User: The target is a Staphylococcus N-acetyltransferase: MAEIKHGHNKFYVGDSEENPDAEMTYVPTGKDKIIIDHTGVDESLRGQGIAKQLVEAGVNYARENDIKILATCPFAKQVLEETPEYHDVLLKG

The starting minibinder is: SDEDFFFDADWLDRDDIRELVEKKMKKRGFDNEEDEEKVQEKVEEVYKRLKKRGSKNPAEAKAEFIAIVEAQIKILKSD

Predicted complex (target, then binder):
């Protein structure tokens, strides 16, 4: 289980926000929306479910702050669309 | 040719980004300066991040940038 940290417009894993071992970035848009635009996991950490954990962190953040999510990042988009439990924070259409 | 990222010698300036935003917004039925400036501001933030991160696949970087532009416009329609 990775320790996921909340940085400036991102969630990340590692000791450095600027050079993380894994990250998911977003763009705050308007007062109550974010666009998840990038998910990256260091090659050595792939296959451990870290990218899905990053998306889950984003969903929890959105719930706590009454935010809706739109994803342009293919991985995050797929996870959000495939996971019915996350649909409460997806921006409609 | 091999290690170059999408935005090397052809990085977009502010006017190029503005033209792209205007074109996309007019196609979607938006034609006012205030909405265009909102999209422009957010798109420029993403562009700076893409430029700093770089990419070995320029076509993917360009597609990622275009997707963000489209997403910003889509959000303007949402209440």
């Amino acid at each position: 289980m990775a320790e996921i940290k909340h940085g400036h417009n991102k969630f990340y894993v590692g000791d450095s926000e600027e050079n993380p071992d894994a990250e998911m970035t977003y763009v705050p848009t308007g007062k109550d929306k974010i666009i998840i635009d990038h998910t990256g996991v260091d090659e050595s950490l792939r296959g451990q479910g870290i990218a899905k954990q990053l998306v889950e962190a984003g969903v929890n953040y959105a719930r706590e702050n009454d935010i809706k999510i739109l994803a342009t990042c293919p991985f995050a988009k797929q996870v959000l669309e495939e996971t019915p439990e996350y649909h409460d924070v997806l921006l409609k259409g | 040719s091999d290690e170059d990222f999408f935005f090397d010698a052809d990085w977009l300036d502010r006017d190029d980004i503005r033209e792209l935003v205007e074109k996309k917004m007019k196609k979607r039925g938006f034609d006012n300066e205030e909405d265009e400036e909102k999209v422009q501001e957010k798109v420029e933030e993403v562009y700076k991040r893409l430029k700093k991160r770089g990419s070995k696949n320029p076509a993917e970087a360009k597609a990622e940038f275009i997707a963000i532009v489209e997403a910003q416009i889509k959000i303007l329609k949402s209440d």

Every structure and binding effect discussed here is computed, not measured.

Would the binder edits K56→R + A67→E strengthen its grip on the target?

Model: No, they weaken the predicted grip. In the starting binder, A67 on helix 3 rests against target T72, while K56 lies in a loop with no stable target contact. The mutant cannot be placed reliably on the target, so there are no new contacts to show which edit is responsible.

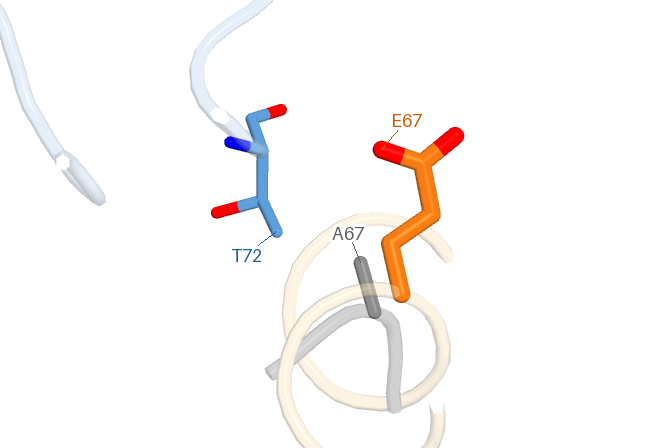
A67→E beside target T72, with the old side chain gray, the new one orange and the target's residues blue. The close-ups each come from a single predicted structure, whose polar contacts are dashed; the description keeps to bonds found in a majority of the models.

User: Is it correct to say that R53→I + A67→V outperforms the starting design?

Model: No, it is predicted to underperform. Binder R53 on helix 2 originally leans on target H38, and A67 on target T72. Both become branched hydrophobic residues, and no dependable binding arrangement emerges. Losing arginine's long, polar reach may contribute.

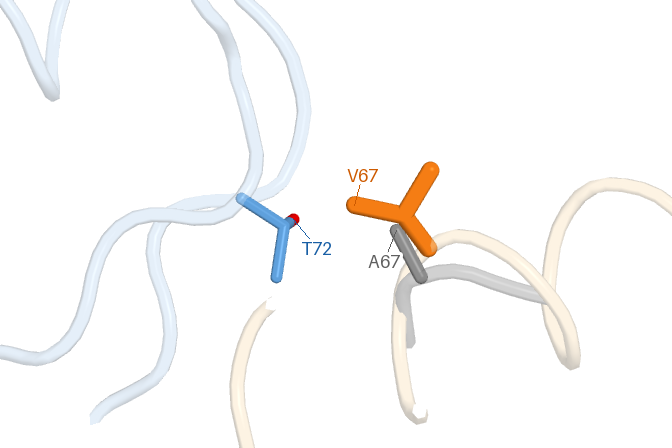
A67→V beside target T72.

User: Which direction does binding move with R53→Y + I68→Y?

Model: Downward, in the prediction. Aromatic rings replace the arginine against target H38 and the helix 3 isoleucine against target D37 and T72. They may fit these sites poorly, but the mutant's placement is too uncertain to tell.

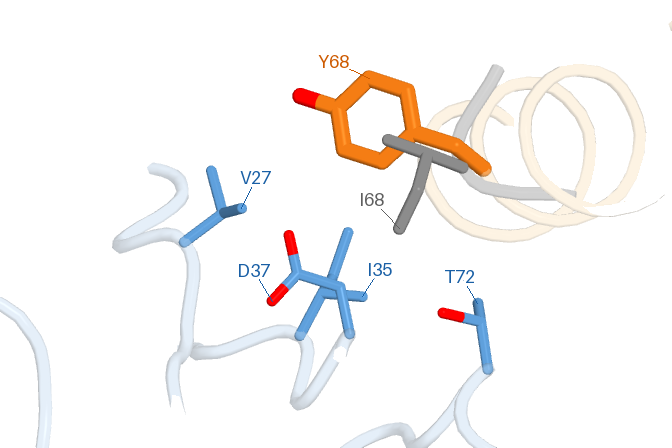
I68→Y with target V27, I35, D37 and T72.

User: Would K38→E + F65→L strengthen the grip?

Model: Yes, predicted binding strengthens greatly, making this the best design so far. Binder K38 on helix 2 has no lasting partner, whereas E38 hydrogen-bonds to the backbone of target G30. That loop also carries target K31, so an acid may suit it better than another lysine. Binder position 65 on helix 3 has no stable target contact either way, though an indirect contribution remains possible.

Elsewhere, binder K52 gains a hydrogen bond to the backbone of target E18 and L76 settles against target T29, while binder Q72 loses its hydrogen bond to that threonine. Both edits carry forward.

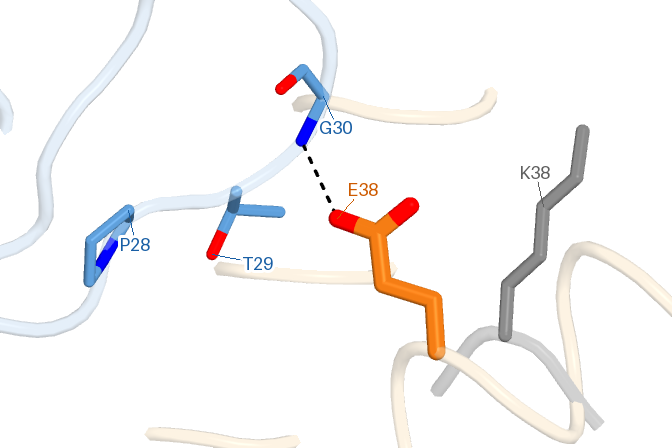
K38→E with target P28, T29 and G30.

User: Does I68→V + L76→A outperform this new best design?

Model: No, it is expected to underperform. Both edits shorten hydrophobic side chains on helix 3. I68 rests on target D37, but V68 only grazes target I35, D37 and T72, and A76 loses leucine's contact with target T29. Binder E38 also loses its bond to target G30. The smaller residues probably leave the interface underfilled.

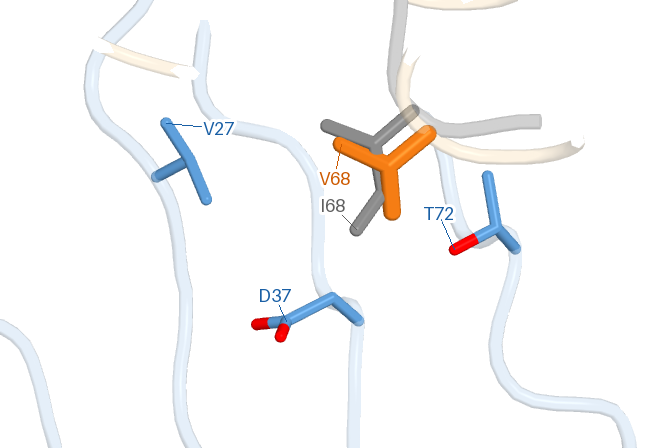
I68→V with target V27, D37 and T72.

User: Which way does binding move with E45→L + K52→N?

Model: Nowhere; the prediction stays about flat, and neither edit is kept. On helix 2, L45 gives up a hydrogen bond to target N9, and N52 gives up a salt bridge and backbone hydrogen bond with target E18. New bonds from binder R49 to the backbone of target N9 and Y26 may compensate.

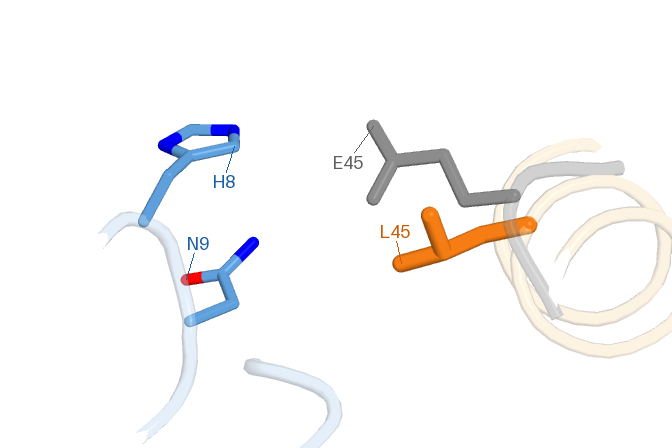
E45→L with target H8 and N9.

User: Would E38→D + A67→L tighten the grip?

Model: No, modelled binding stays roughly where it was, so the edits are dropped. The shorter D38 only brushes target G30, losing the hydrogen bond, while L67 lies against target T72 as alanine does. Binder I75 gains contact with target L91, so gains and losses may cancel.

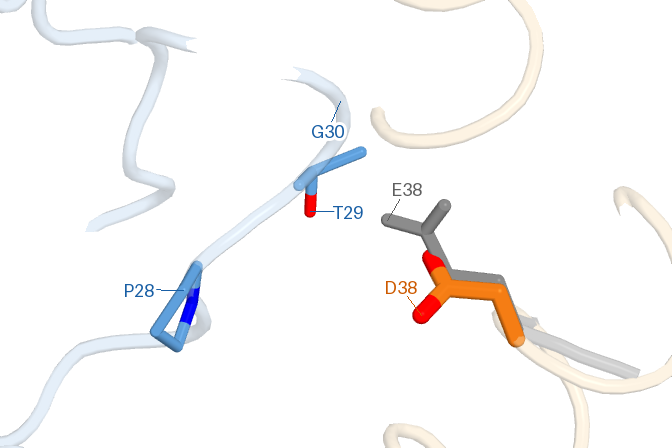
E38→D with target P28, T29 and G30.

User: Is it correct that K42→N + A67→E + K74→F + I75→L outperforms the best design so far?

Model: Correct; it is predicted to bind better, and all four edits carry forward. On helix 2, N42 preserves lysine's contact with target V27 and its hydrogen bond to the backbone of target P28. On helix 3, E67 still meets target T72, and F74 lies against target G93, though without lysine's backbone hydrogen bond. L75 keeps target T29, K33 and I35 and also reaches L70.

Leucine's shape may suit that largely nonpolar patch, but no edit can be credited alone. A67→E also appears in an earlier losing mutant, so its companion edits or the surrounding sequence seem to matter.

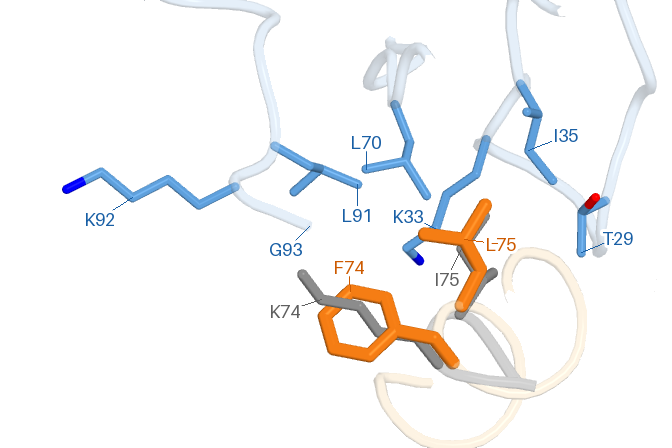
I75→L + K74→F with target T29, K33, I35, L70 and G93.

User: Which direction does binding take with V46→A + L76→I?

Model: Sharply downward, as computed. V46 on helix 2 lightly touches target V27 and D37, and A46 retains only the touch on D37. I76 still meets target T29, while binder I68 shifts from target T72 to D37. These modest changes do not explain so large a loss.

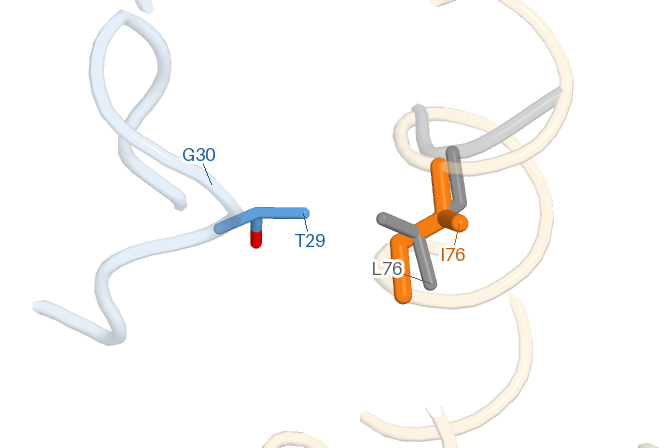
L76→I with target T29 and G30.

User: Would E38→Y + N42→H + F74→V + L76→V strengthen the hold?

Model: No, the predicted hold is far weaker. Y38 still bonds to the target backbone, at both P28 and G30, but H42 loses asparagine's bond to target P28. On helix 3, V74 falls out of contact with target G93 and V76 only skims target T29. Poorer packing there could outweigh whatever tyrosine adds.

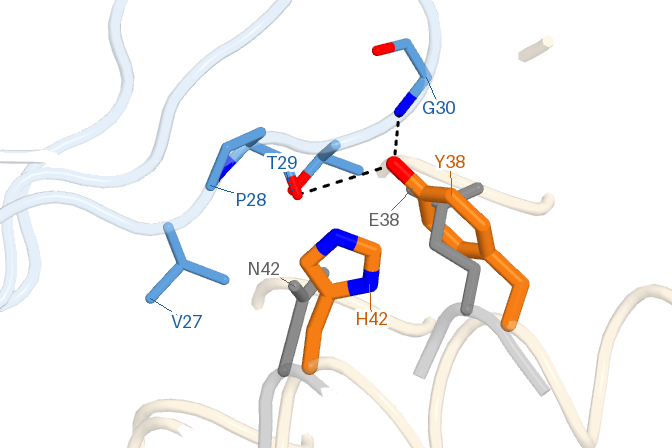
E38→Y + N42→H with target V27, P28, T29 and G30.

User: Does E45→Y + V46→L + R49→L + R53→E outperform the best design so far?

Model: No, it underperforms by a wide predicted margin, with no trustworthy bound arrangement. Before the edits, binder E45 hydrogen-bonds to target H8 and N9, V46 sits near target V27, and R49 and R53 form salt bridges with target D37 and E23, respectively. Removing one positive charge and reversing the other plausibly spoils helix 2's match to this acidic surface.

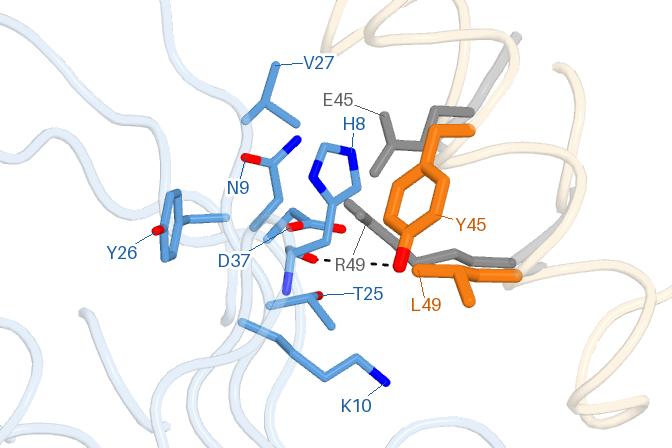
R49→L + E45→Y with target H8, N9, T25, V27 and D37.

User: Where does binding go with F74→H + D79→L?

Model: Downward, according to the prediction. H74 loses phenylalanine's contact with target G93. At the binder's tail, D79 lies near the like-charged target D32 but forms a salt bridge with target K33; L79 hardly reaches either. Any relief from repulsion apparently fails to cover the lost contacts.

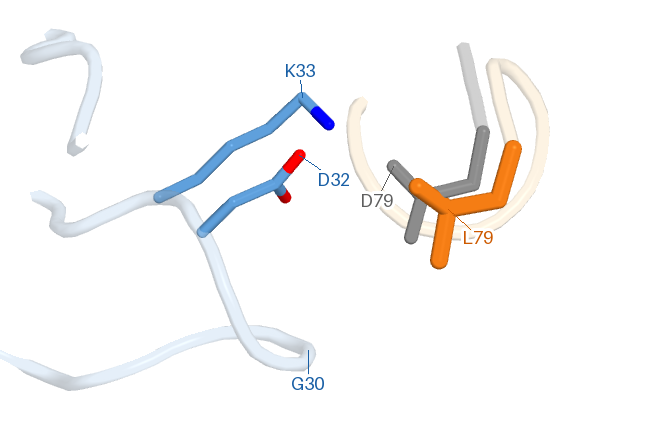
D79→L with target G30, D32 and K33.

User: Would V46→H + R53→I + F74→Y + L75→D improve the grip?

Model: No, the expected grip weakens greatly, and the binder finds no reliable position. L75 normally nestles among target T29, K33, I35 and L70, where aspartate would probably pay heavily for shedding water. Isoleucine also cannot replace R53's salt bridge to target E23. The edits near target V27 and G93 may add to the loss.

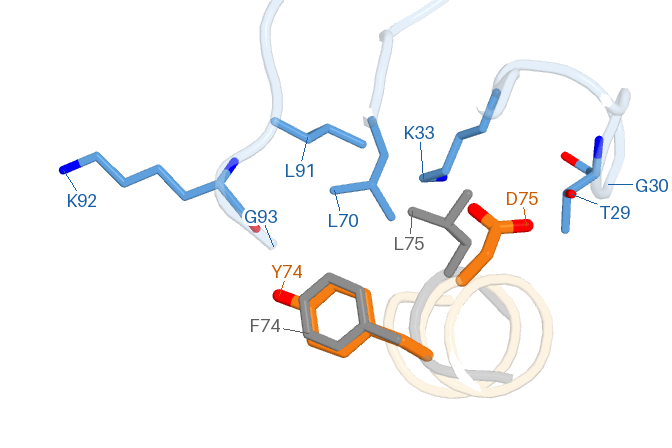
L75→D + F74→Y, overlaid on the earlier design's bound position, with target T29, K33, L70, L91 and G93.

User: Is it correct to say that A71→M + Q72→H outperforms the best design so far?

Model: No, it is predicted to fall far short. Binder A71 and Q72, on helix 3, both lie against target I35. M71 meets target L70 instead, and H72 keeps target T29 while losing V27 and I35. Binder F74 also leaves target G93. The added bulk may keep the helix from seating closely on the target's strands.

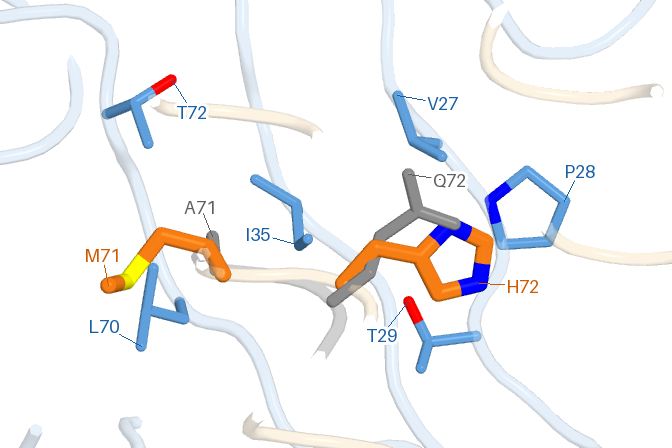
Q72→H + A71→M with target V27, T29, I35 and L70.

User: Which direction does binding move with I68→Y + F74→T?

Model: Steeply downward in the prediction. Y68 keeps target T72 and adds V27 and I35, but T74 loses target G93. Hydrogen bonds from binder E38, N42 and E45 to target G30, P28 and H8, respectively, also disappear. The tyrosine may gain local contact at the cost of displacing helix 2.

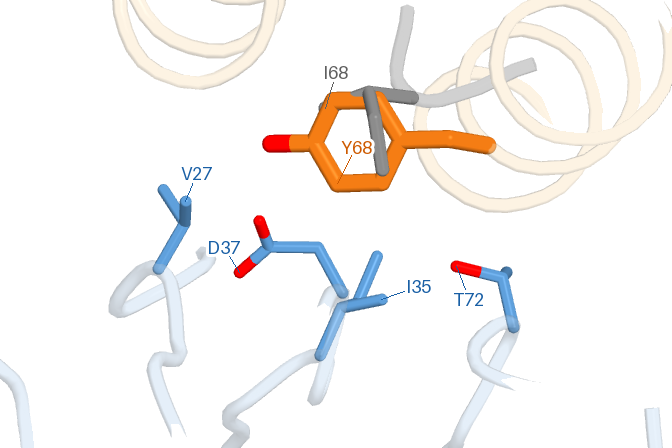
I68→Y with target V27, I35, D37 and T72.

User: Would E3→F + A61→V strengthen binding?

Model: No, computed binding stays about the same, and neither edit is kept. Binder position 3 is in a loop and position 61 is on helix 3. Neither engages the target steadily before or after, so the added hydrophobic surface seems to have no partner there.

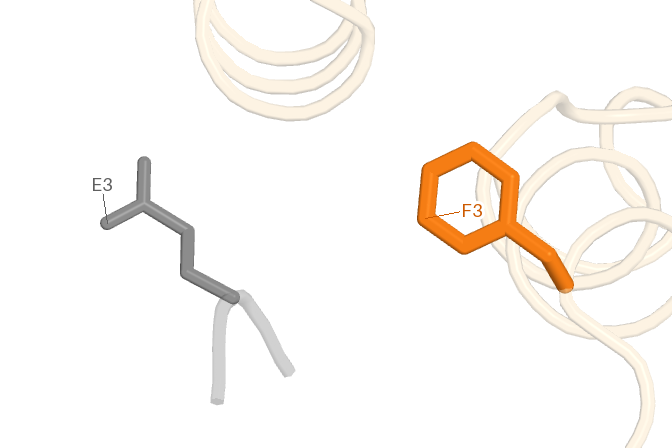
E3→F, with the old binder overlaid on the new bound position and no target residue near enough to draw.

User: Does K52→R + R53→P + L75→K + L76→P outperform the best design so far?

Model: No, its predicted binding is much worse, and its position on the target is unresolved. The original binder K52 and R53 engage target E18, E23 and H38, while both leucines meet target T29. Proline lacks the backbone hydrogen that helices rely on, so both contact helices may be distorted. K75 would also bring a positive charge toward target K33 and the nonpolar I35 and L70.

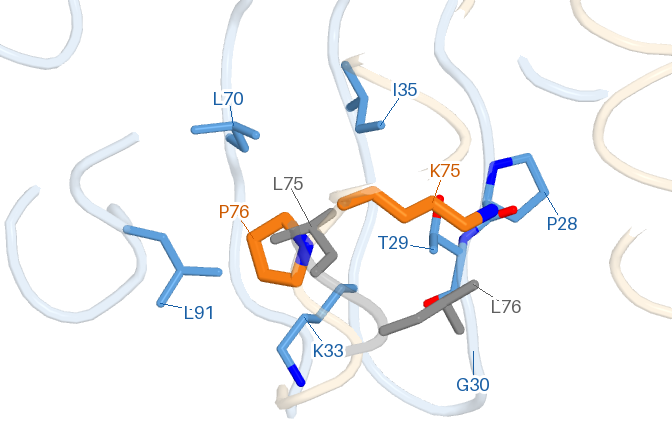
L75→K + L76→P, overlaid on the earlier design's bound position, with target T29, K33, I35 and L70.

User: Which way does binding move with S78→L + D79→Q?

Model: Upward, by prediction, and both edits are kept. At the end of helix 3, S78 scarcely reaches target K33, whereas L78 rests against it, probably along the lysine's hydrocarbon stem. Q79 gives up the salt bridge to target K33 and makes only light contacts, but no longer holds a negative charge beside target D32. Better packing, less repulsion or both could account for the gain.

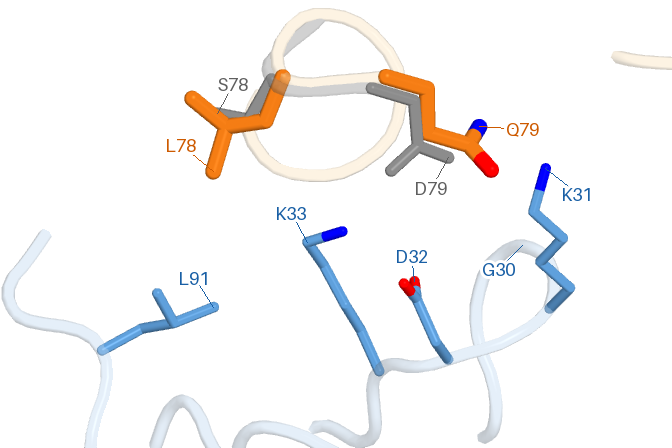
D79→Q + S78→L with target G30, K31, D32, K33 and L91.

User: Would N32→R + K62→R strengthen the grip?

Model: No, the predicted grip is roughly unchanged, so these edits are left out. Binder position 32, in a loop, and position 62, on helix 3, have no lasting target contact in either form. Binder R49 trades its salt bridge with target D37 for a backbone hydrogen bond with target H8, with no evident net benefit.

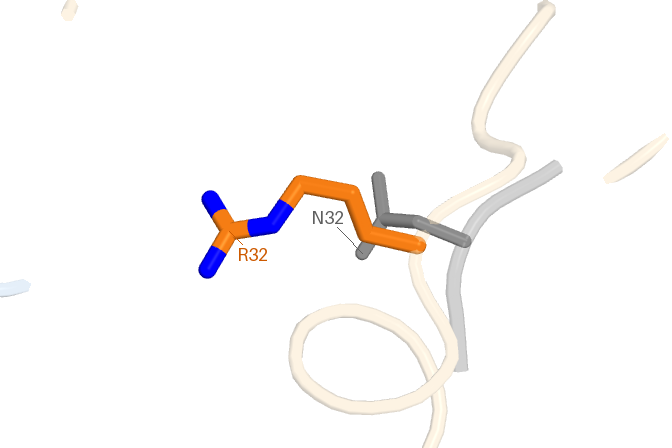
N32→R, with no target residue near enough to draw.

User: Which design is best overall?

Model: It carries K38→E + K42→N + F65→L + A67→E + K74→F + I75→L + S78→L + D79→Q. It is predicted to bind far better than the start, with a confidently modelled interface.

Its sequence is: SDEDFFFDADWLDRDDIRELVEKKMKKRGFDNEEDEEEVQENVEEVYKRLKKRGSKNPAEAKAELIEIVEAQIFLLKLQ

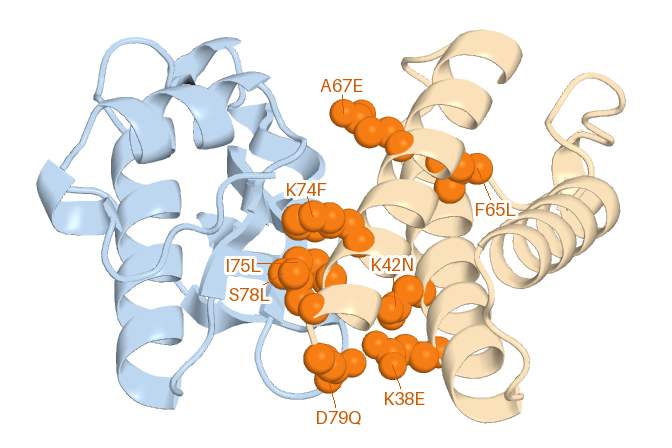
The whole final complex, with the target pale blue, the binder pale orange and the side chains that differ from the start as orange spheres.

User: What does this target want from a binder?

Model: The predictions favor a snug, mostly nonpolar helix 3 beside a polar helix 2. Because every mutant combines edits, the preferences at single positions are inferences.

On helix 3, they favor isoleucine at 68 near target D37, a small alanine at 71 against target I35, and glutamine at 72 across target V27, T29 and I35. Phenylalanine at 74 covers target G93, while leucines at 75, 76 and 78 together cover target T29, K33, I35 and L70. A neutral, polar residue at 79 appears to suit the spot beside target D32.

On helix 2, they favor hydrogen-bonding side chains at 38 and 42 for the target backbone at G30 and P28, valine at 46, and arginines at 49 and 53 facing target D37 and H38. Binder positions 45, 52 and 67 look more tolerant.

The predictions argue against replacing binder R53, putting a charge at 75, adding bulk at 68 or 71, shrinking 68, 74 or 76, and placing proline in either contact helix.